Biochemist: The target is a VRR-NUC domain-containing protein, perhaps shown as just one domain; VRR-NUC domains belong to a nuclease-like family. The binder is a nanobody, and each chain is numbered sequentially.

Target sequence: MEEKRIEQKLVRMTSRLGGVALKFISPGCAGVPDRLVLMPGGKAAFVEVKAPGRKPRPLQIRRISQLRRLGFQVFVVDGTDQIEEVLQKIGGDA

Starting nanobody sequence: QVQLVETGGGLVQAGGSLRLSCAASGSISSINEMGWFRQAPGKEREFVATIASIDGSTYYADSVKGRFTISRDNGKNMVYLQMHSLKPEDTAIYYCAAYRIIFSSSLNDPDYWGQGTQVTVSS

The two are predicted to dock like this:
Amino acid sequence: MEEKRIEQKLVRMTSRLGGVALKFISPGCAGVPDRLVLMPGGKAAFVEVKAPGRKPRPLQIRRISQLRRLGFQVFVVDGTDQIEEVLQKIGGDA
Amino acid sequence: QVQLVETGGGLVQAGGSLRLSCAASGSISSINEMGWFRQAPGKEREFVATIASIDGSTYYADSVKGRFTISRDNGKNMVYLQMHSLKPEDTAIYYCAAYRIIFSSSLNDPDYWGQGTQVTVSS
Repeated sequence: MEEKRIEQKLVRMTSRLGGVALKFISPGCAGVPDRLVLMPGGKAAFVEVKAPGRKPRPLQIRRISQLRRLGFQVFVVDGTDQIEEVLQKIGGDA
Repeated sequence: QVQLVETGGGLVQAGGSLRLSCAASGSISSINEMGWFRQAPGKEREFVATIASIDGSTYYADSVKGRFTISRDNGKNMVYLQMHSLKPEDTAIYYCAAYRIIFSSSLNDPDYWGQGTQVTVSS
């Protein structure tokens, strides 16, 4: 329930900034983050949403490390108060 | 939070070896990965190596592959950087770094930094 609220805010705020937060599904590749956030200017990040205080499962943690090593931004968020900062880092991060 | 303390820096001749250590303390269970960065005089800080807590997998910058080895102890609160075949261009302040599980962003944006230890490689 709280996780869904956080995810909904991510989707809405991404849209307001001219981007899209796609549901990301990768058959055959477990543990990928739930959302691919695309922003104007060709900027992209993976975002995993968790209920407050919850951690990603071990396979998800391994996948996050893998994606970061490939050069992608990967966020794990567990609060609605984090969404604005995440989107700023995606769109404004040098 | 998390404190990181580096030791093992010093002066070494080109072709020599040096081992850096990083001790982590505090909320260690909140960390998914630890690593090393370096900053040479007049240059931007650059990534050197990381090791993941979950499975011990490692990742290296191209400039150090085959010469440097990152490792950790079984307690996961000590991380080491074994450096071999050192070159003058390896001269830098070396920083231990750590990545949180929650709200970390990218490889080049770790959440915690040590104070750094100087490595000087003379020719």

Where on the target does the nanobody sit?

Structural biologist: On a surface that mixes charge and grease. Target helices present Arg62, Ser65, Arg68, Arg69 and Lys89, a neighboring strand offers Val74 to Val77, and a loop contributes Lys55 and Pro56. The structures are models, and every effect on binding described here comes from a computed interface score, not from an experiment.

Biochemist: Trial 1 combines serine 29 to glutamate, serine 57 to glycine, tyrosine 59 to glutamate and isoleucine 101 to methionine. What happens?

Structural biologist: Predicted affinity decreases sharply, so the starting design remains the baseline. There, the binder's Ser29 backbone hydrogen-bonds to target Lys55, Ser57 bonds to Arg69 through both backbone and side chain, Tyr59 packs on Arg69 and bonds to its backbone, and Ile101 packs on Lys55 and Pro56. The variant's pose is too uncertain to read. Glycine cannot replace serine's side-chain bond, which may contribute, but four substitutions share the result.

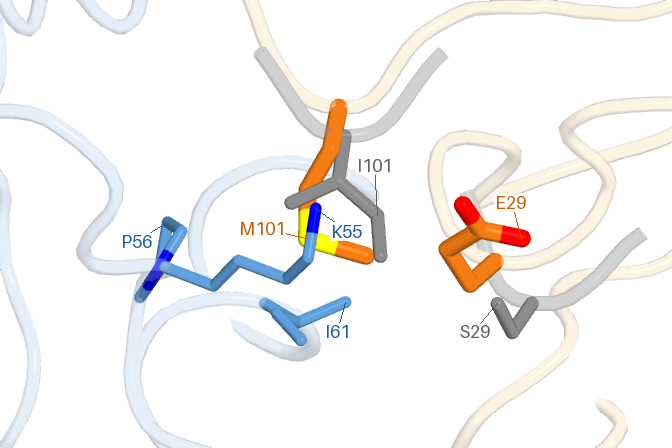
Isoleucine 101 to methionine and serine 29 to glutamate, with the old side chains gray, the new ones orange and target residues Lys55, Pro56 and Ile61 blue. Throughout, dashed lines are the polar contacts of just the one model drawn; the text counts only contacts that most of the models share.

Biochemist: Trial 2 takes serine 57 to tryptophan, isoleucine 101 to tyrosine and serine 106 to histidine. How does it compare?

Structural biologist: Predicted affinity decreases, and the baseline stands. Ser57 again gives up its paired bonds to Arg69, Ile101 its packing on Lys55 and Pro56, and Ser106 its packing on target Gln73. All three replacements are much larger, so crowding is possible, though the model gives no dependable pose to confirm it.

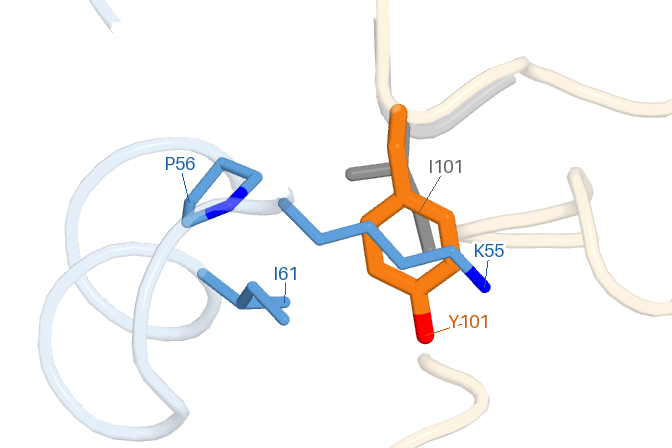
Isoleucine 101 to tyrosine, shown with target residues Lys55, Pro56 and Ile61.

Biochemist: In trial 3, tyrosine 59 becomes leucine, isoleucine 101 becomes leucine and isoleucine 102 becomes phenylalanine.

Structural biologist: Predicted affinity increases, and this design becomes the baseline. Ile102 packed only on target Val76; Phe102 covers Lys55, Pro56, Val76, Val77 and Asp78. Leu101 packs on Pro56 and Ile61, and its backbone bonds to Arg68. Leu59 still packs on Arg69 but loses tyrosine's hydrogen bond, and the binder's Asp109 loses its salt bridge with Lys89. Phenylalanine's larger hydrophobic surface plausibly helps, although the trial doesn't isolate it.

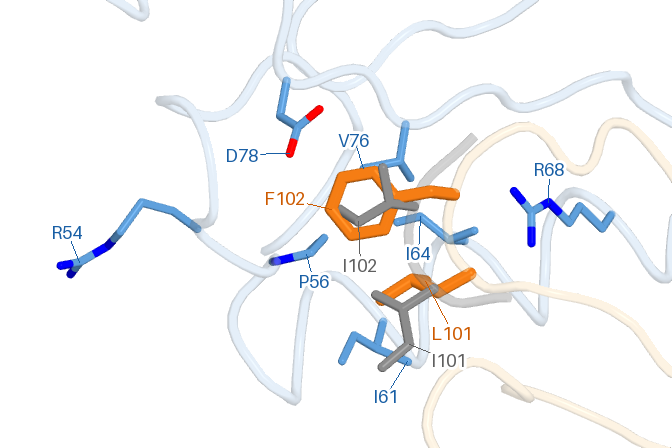
Isoleucine 102 to phenylalanine and isoleucine 101 to leucine, near target residues Arg54, Pro56, Ile61, Ile64, Arg68, Val76 and Asp78.

Biochemist: Trial 4 changes isoleucine 54 to methionine, leucine 101 to phenylalanine and serine 104 to histidine. What is the effect?

Structural biologist: A sharp decrease in predicted affinity; the baseline is kept. Ile54 packs on target Pro58, Ile61 and Arg62, Leu101 on Pro56 and Ile61, while the backbones of Leu101 and Ser104 both bond to Arg68. No reliable pose shows what replaces these contacts. The added bulk at 101 and 104 may be hard to accommodate.

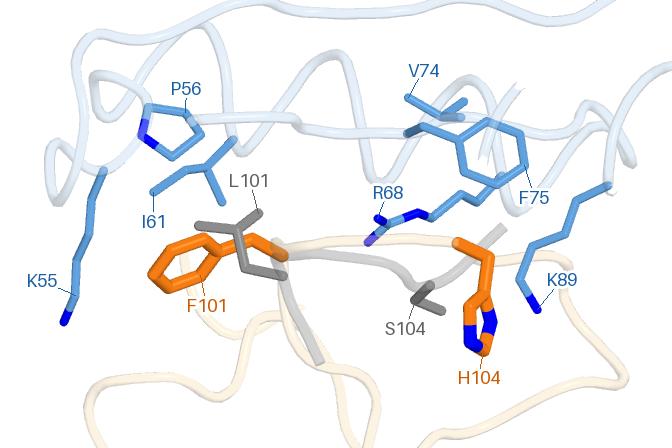
Leucine 101 to phenylalanine and serine 104 to histidine, with target residues Lys55, Pro56, Ile61, Arg68, Val74, Phe75 and Lys89.

Biochemist: Trial 5 is phenylalanine 102 to tyrosine, phenylalanine 103 to tyrosine and leucine 107 to tryptophan.

Structural biologist: Predicted affinity falls a long way, and the baseline doesn't change. Phe102 has the broad packing gained earlier, Phe103 only grazes Phe75, Val76, Gln82 and Lys89, and Leu107 pairs backbone to backbone with Arg68. Tyrosine's added hydroxyl may suit the greasy part of the site poorly, but the variant's own contacts can't be trusted.

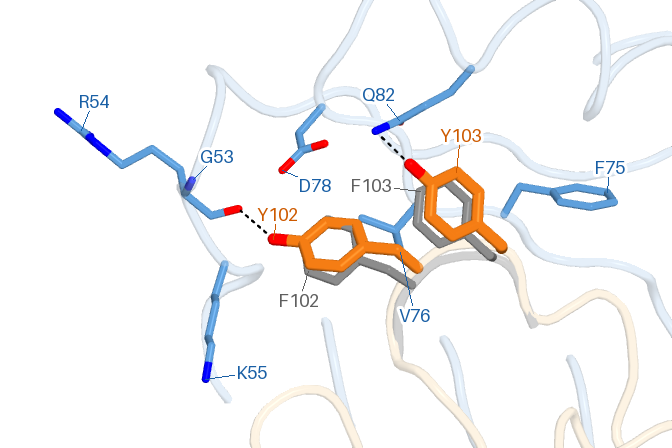
Phenylalanine 102 to tyrosine and phenylalanine 103 to tyrosine, beside target residues Gly53, Arg54, Lys55, Phe75, Val76, Asp78 and Gln82.

Biochemist: Next, trial 6: glutamate 33 to asparagine, aspartate 55 to tyrosine and serine 106 to tryptophan.

Structural biologist: Predicted affinity decreases sharply, leaving the baseline in place. Glu33 hydrogen-bonds to target Ser65 and forms a salt bridge with Arg69; Asp55 forms another with Arg62. Ser106 makes only light contact around Gly71. Two negative charges facing arginines disappear together, a likely reason for the loss, even without a clear pose.

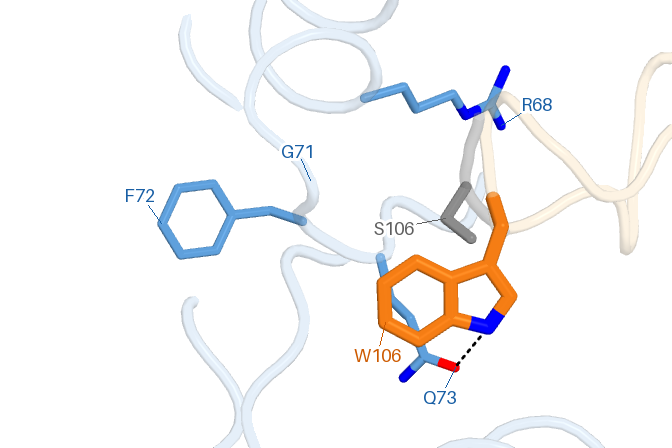
Serine 106 to tryptophan, with target residues Arg68, Gly71, Phe72 and Gln73.

Biochemist: Trial 7 has isoleucine 54 to valine, serine 57 to proline and phenylalanine 102 to isoleucine. Where does that leave the design?

Structural biologist: Much weaker by prediction, so the baseline holds. Ile54 packs on Pro58, Ile61 and Arg62, Ser57 bonds twice to Arg69, and Phe102 spans Lys55 to Asp78. Valine and isoleucine are smaller than what they replace and may cover less of the target. The model's pose is too unsure to test that.

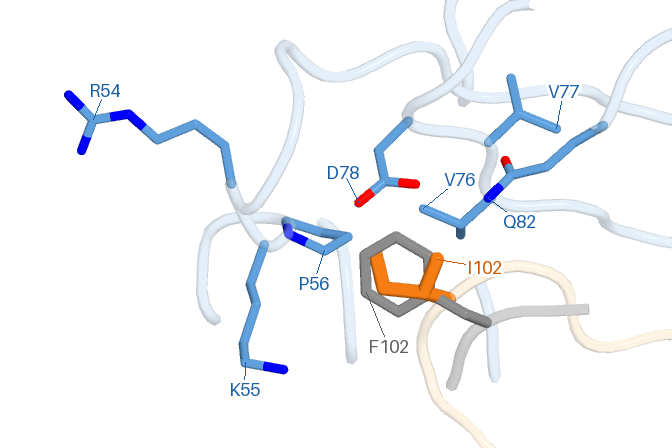
Phenylalanine 102 to isoleucine, near target residues Arg54, Lys55, Pro56, Val76, Val77, Asp78 and Gln82.

Biochemist: Trial 8 pairs phenylalanine 103 to leucine with leucine 107 to valine.

Structural biologist: Predicted affinity increases, and the pair joins the baseline. Where Phe103 made only loose contact, Leu103 pairs its backbone with target Val76 and packs on Gln82. Val107 keeps the backbone pairing with Arg68 and adds packing on Arg68 and Arg69. Ser106 now packs on Gly71, though the binder's Arg100 lies near Lys89, a like charge. A non-aromatic hydrophobic side chain may simply fit better at 103.

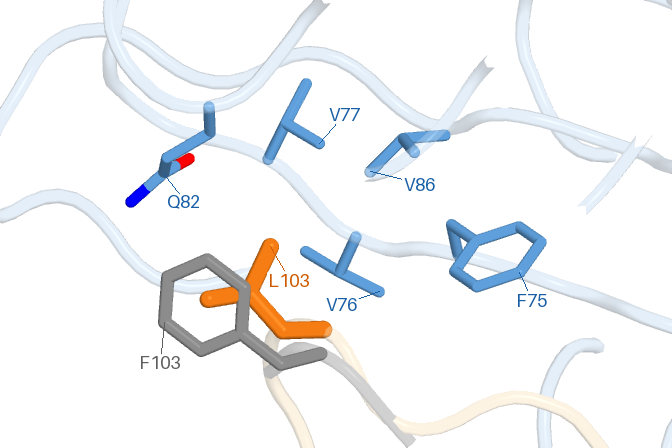
Phenylalanine 103 to leucine, with target residues Phe75, Val76, Val77, Gln82 and Val86.

Biochemist: Trial 9 makes one substitution, glutamate 33 to glutamine.

Structural biologist: Predicted affinity decreases sharply, and the baseline keeps its glutamate. Gln33 touches Ser65, Arg68 and Arg69 only lightly, without the salt bridge to Arg69 or the bond to Ser65. Ser57's backbone bond to Arg69 and Ser106's packing also vanish, while Asn32 gains a bond to Arg68. Because glutamine is similar in size but neutral, the missing charge is the likeliest cause.

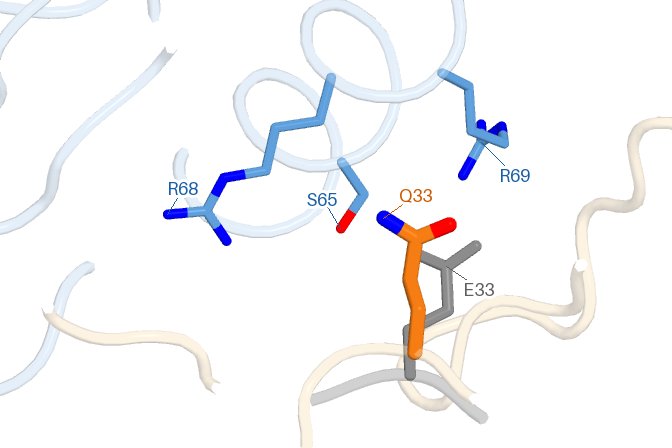
Glutamate 33 to glutamine, beside target residues Ser65, Arg68 and Arg69.

Biochemist: What about trial 10, with arginine 100 to serine, phenylalanine 102 to leucine and serine 104 to threonine?

Structural biologist: A large drop in predicted affinity; the baseline is unchanged. Ser100 loses Arg100's backbone bond to Arg68, though it also removes the like charge near Lys89. Leu102 packs only on Val76. Thr104 keeps its backbone bond to Arg68 and adds packing there, but Leu103 loses its contacts with Val76 and Gln82. Leucine's smaller surface at 102 may be part of the problem.

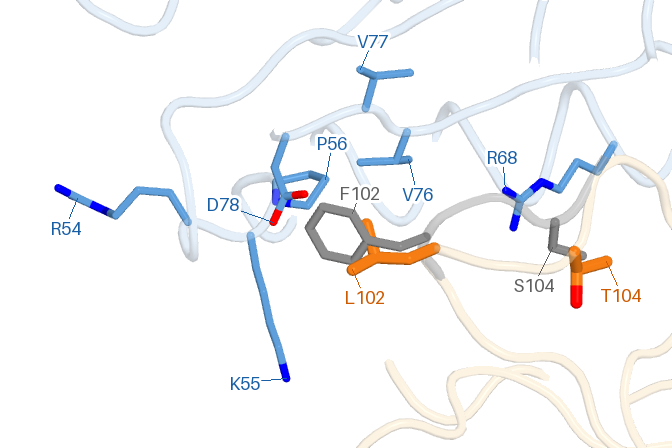
Phenylalanine 102 to leucine and serine 104 to threonine, with target residues Arg54, Lys55, Pro56, Arg68, Val76, Val77 and Asp78.

Biochemist: Trial 11 brings isoleucine 54 to phenylalanine, serine 57 to asparagine and phenylalanine 102 to leucine.

Structural biologist: Predicted affinity decreases, and the baseline remains. Phe54 packs on the same Pro58, Ile61 and Arg62 as Ile54. Asn57 keeps the backbone bond to Arg69 but not the side-chain one, and Leu102 retains only Val76 and Asp78. The reduced coverage at 102 is again a plausible contributor, not a proven one.

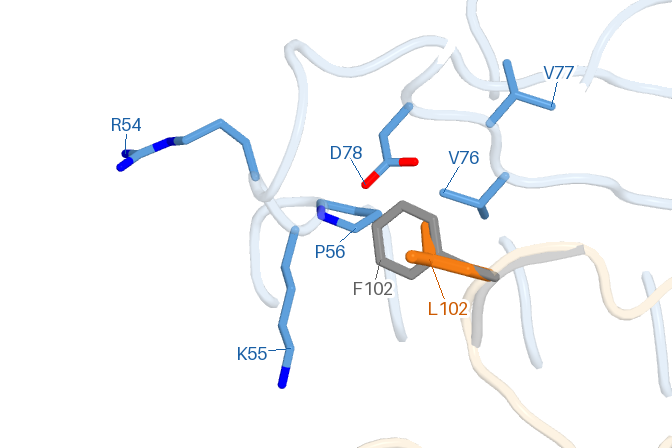
Phenylalanine 102 to leucine, near target residues Arg54, Lys55, Pro56, Val76, Val77 and Asp78.

Biochemist: And trial 12, leucine 101 to phenylalanine, phenylalanine 102 to leucine and serine 104 to glutamate?

Structural biologist: Predicted affinity decreases sharply, so nothing is carried forward. At stake are Leu101's packing on Pro56 and Ile61, Phe102's broad packing, and the backbone bonds from 101 and 104 to Arg68. A glutamate near Arg68 could look attractive on charge alone, yet it brings no predicted rescue. Without a dependable pose, the contacts don't explain why.

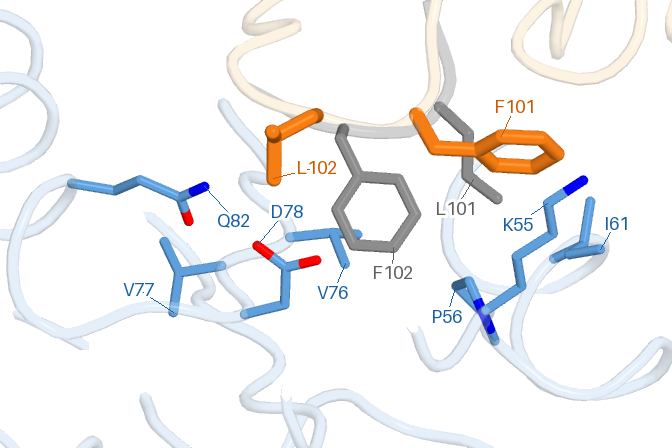
Phenylalanine 102 to leucine and leucine 101 to phenylalanine, with target residues Lys55, Pro56, Ile61, Val76, Val77, Asp78 and Gln82.

Biochemist: Trial 13 takes leucine 59 to tryptophan, serine 106 to asparagine and asparagine 108 to tyrosine.

Structural biologist: Predicted affinity increases, giving a new baseline. Trp59 packs on Arg69, as Leu59 did. Asn106 packs on Arg68 and Gly71, and its side chain bonds to Gly71's backbone. Tyr108 packs on Gly71, which Asn108 merely brushed; Ser105 loses its packing on Gln73. Asparagine's longer polar side chain may explain the new bond, but credit for the gain is shared.

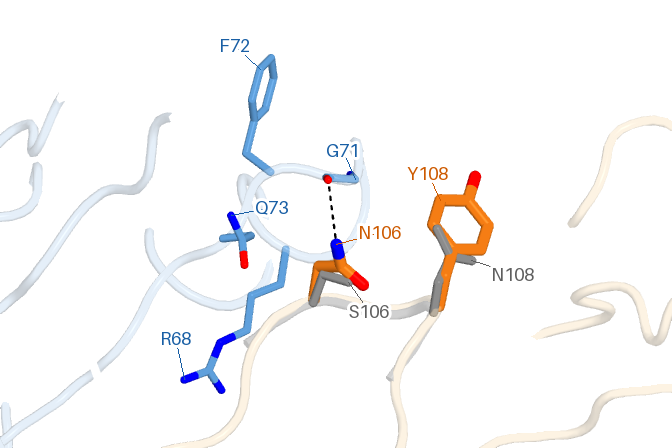
Serine 106 to asparagine and asparagine 108 to tyrosine, beside target residues Arg68, Gly71, Phe72 and Gln73.

Biochemist: Trial 14 is tyrosine 99 to isoleucine alone.

Structural biologist: Predicted affinity increases, and Ile99 enters the baseline. Tyr99 had no steady contact with the target, and Ile99 only skims Arg68. The clearer change is at Tyr108, whose side chain now bonds to Arg69's backbone and packs on that residue, while Val107 loses its backbone pairing with Arg68. The benefit may be indirect; the contacts at 99 don't account for it.

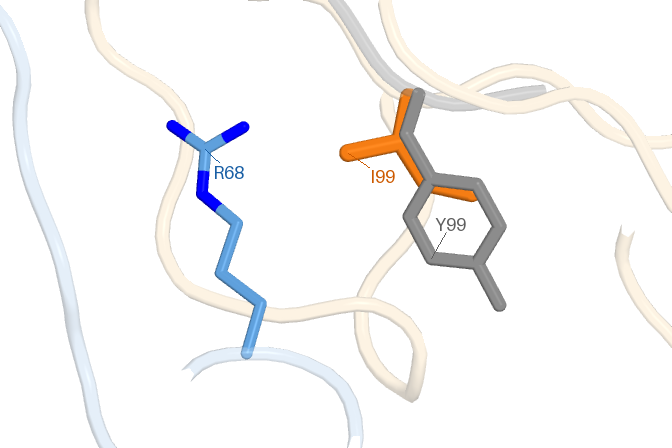
Tyrosine 99 to isoleucine, with target residue Arg68.

Biochemist: Trial 15 combines isoleucine 54 to leucine, threonine 58 to glutamate, leucine 103 to methionine and serine 105 to arginine. What does the model predict?

Structural biologist: Predicted affinity increases, and all four move into the baseline. Leu54 packs on Arg62 as well as Pro58 and Ile61. Glu58 touches Arg69 as lightly as Thr58 did. Met103 keeps its pairing with Val76 and packing on Gln82, adding Glu85 and Val86 but losing a backbone bond to Lys89. Arg105 keeps its contacts with Gln73, Val74 and Phe75, and its side chain bonds to Lys89's backbone; serine's backbone bond to Arg68 is lost. The longer side chains at 103 and 105 may account for the wider reach.

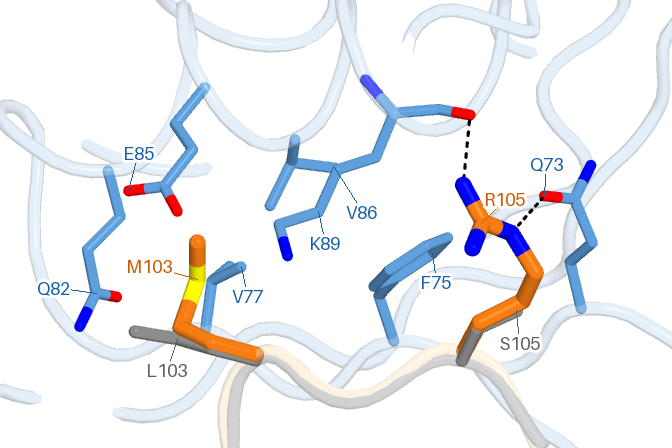
Serine 105 to arginine and leucine 103 to methionine, near target residues Gln73, Phe75, Val77, Gln82, Glu85, Val86 and Lys89.

Biochemist: Trial 16 tests glutamate 33 to lysine, isoleucine 51 to phenylalanine and leucine 101 to glycine.

Structural biologist: Predicted affinity decreases sharply, and the baseline stays put. Glu33 holds Ser65 and Arg69, Ile51 lightly touches Arg69, and Leu101 packs on Lys55 and Ile61 with a backbone bond to Arg68. Lysine would put a positive charge where the salt bridge to Arg69 was, a probable penalty, though the pose is unreliable and the other two changes may matter too.

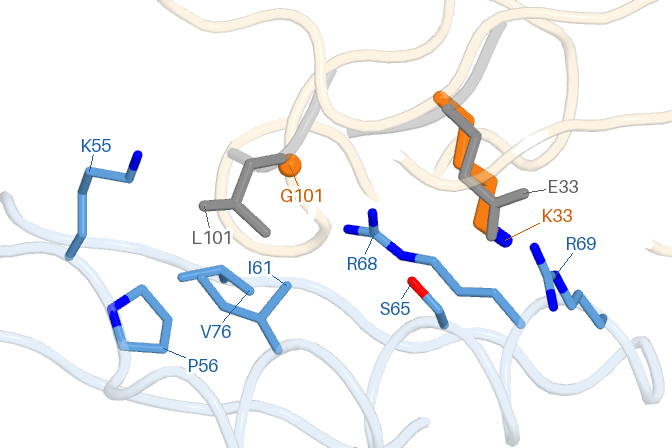
Glutamate 33 to lysine and leucine 101 to glycine, the variant laid onto the earlier design's pose, with target residues Lys55, Pro56, Ile61, Ser65, Arg68, Arg69 and Val76.

Biochemist: In trial 17, isoleucine 99 becomes leucine.

Structural biologist: Predicted affinity is essentially unchanged, so the baseline keeps Ile99. Leu99 brushes Arg68 just as isoleucine does, and Asn32 gains a hydrogen bond to Arg68. The two side chains are alike in size and hydrophobicity, which probably explains the tie.

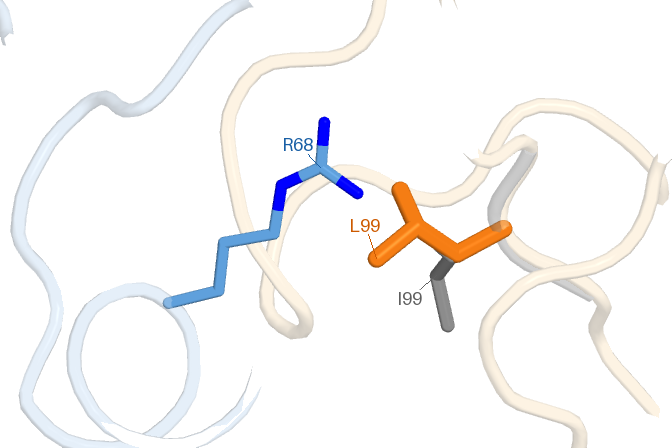
Isoleucine 99 to leucine, with target residue Arg68.

Biochemist: Which design is the overall best?

Structural biologist: The one set in trial 15, with a predicted affinity far above the starting design's and a confidently modelled interface.

Best design sequence: QVQLVETGGGLVQAGGSLRLSCAASGSISSINEMGWFRQAPGKEREFVATIASLDGSEWYADSVKGRFTISRDNGKNMVYLQMHSLKPEDTAIYYCAAIRLFMSRNVYDPDYWGQGTQVTVSS

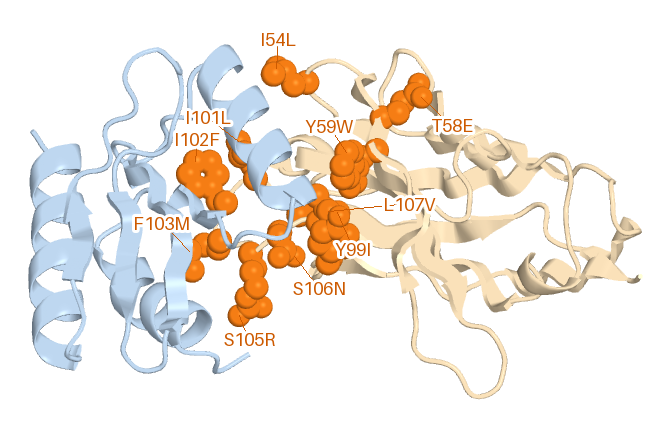
The whole final complex, target pale blue and binder pale orange, with side chains that differ from the start as orange spheres.

Biochemist: So what does this target want from a binder?

Structural biologist: The predictions favor an acid at 33, facing Ser65 and Arg69. This is the clearest lesson, since neutral glutamine alone costs so much. They also favor keeping Asp55 opposite Arg62 and Ser57 on Arg69, although changes there were only tried in company.

At 102, a large, purely hydrophobic aromatic looks best: tyrosine, leucine and isoleucine all appear in losing combinations. Leucine suits 101, and flexible, non-aromatic methionine suits 103, beside Val76 and the helix bearing Gln82. Leucine at 54 covers Pro58, Ile61 and Arg62. Around Arg69 and Gly71, Trp59, Asn106 and Tyr108 work as a group, while Arg105 reaches Gln73 and Lys89. At 99, isoleucine or leucine serves equally well, and isoleucine is preferred to tyrosine.

What to avoid is losing the charge at 33, shrinking or adding polarity at 102, and replacing Ser104, whose backbone meets Arg68; histidine, threonine and glutamate there all sit in losing trials. Except at 33 and 99, these lessons come from combined substitutions, so they are leads to test one at a time.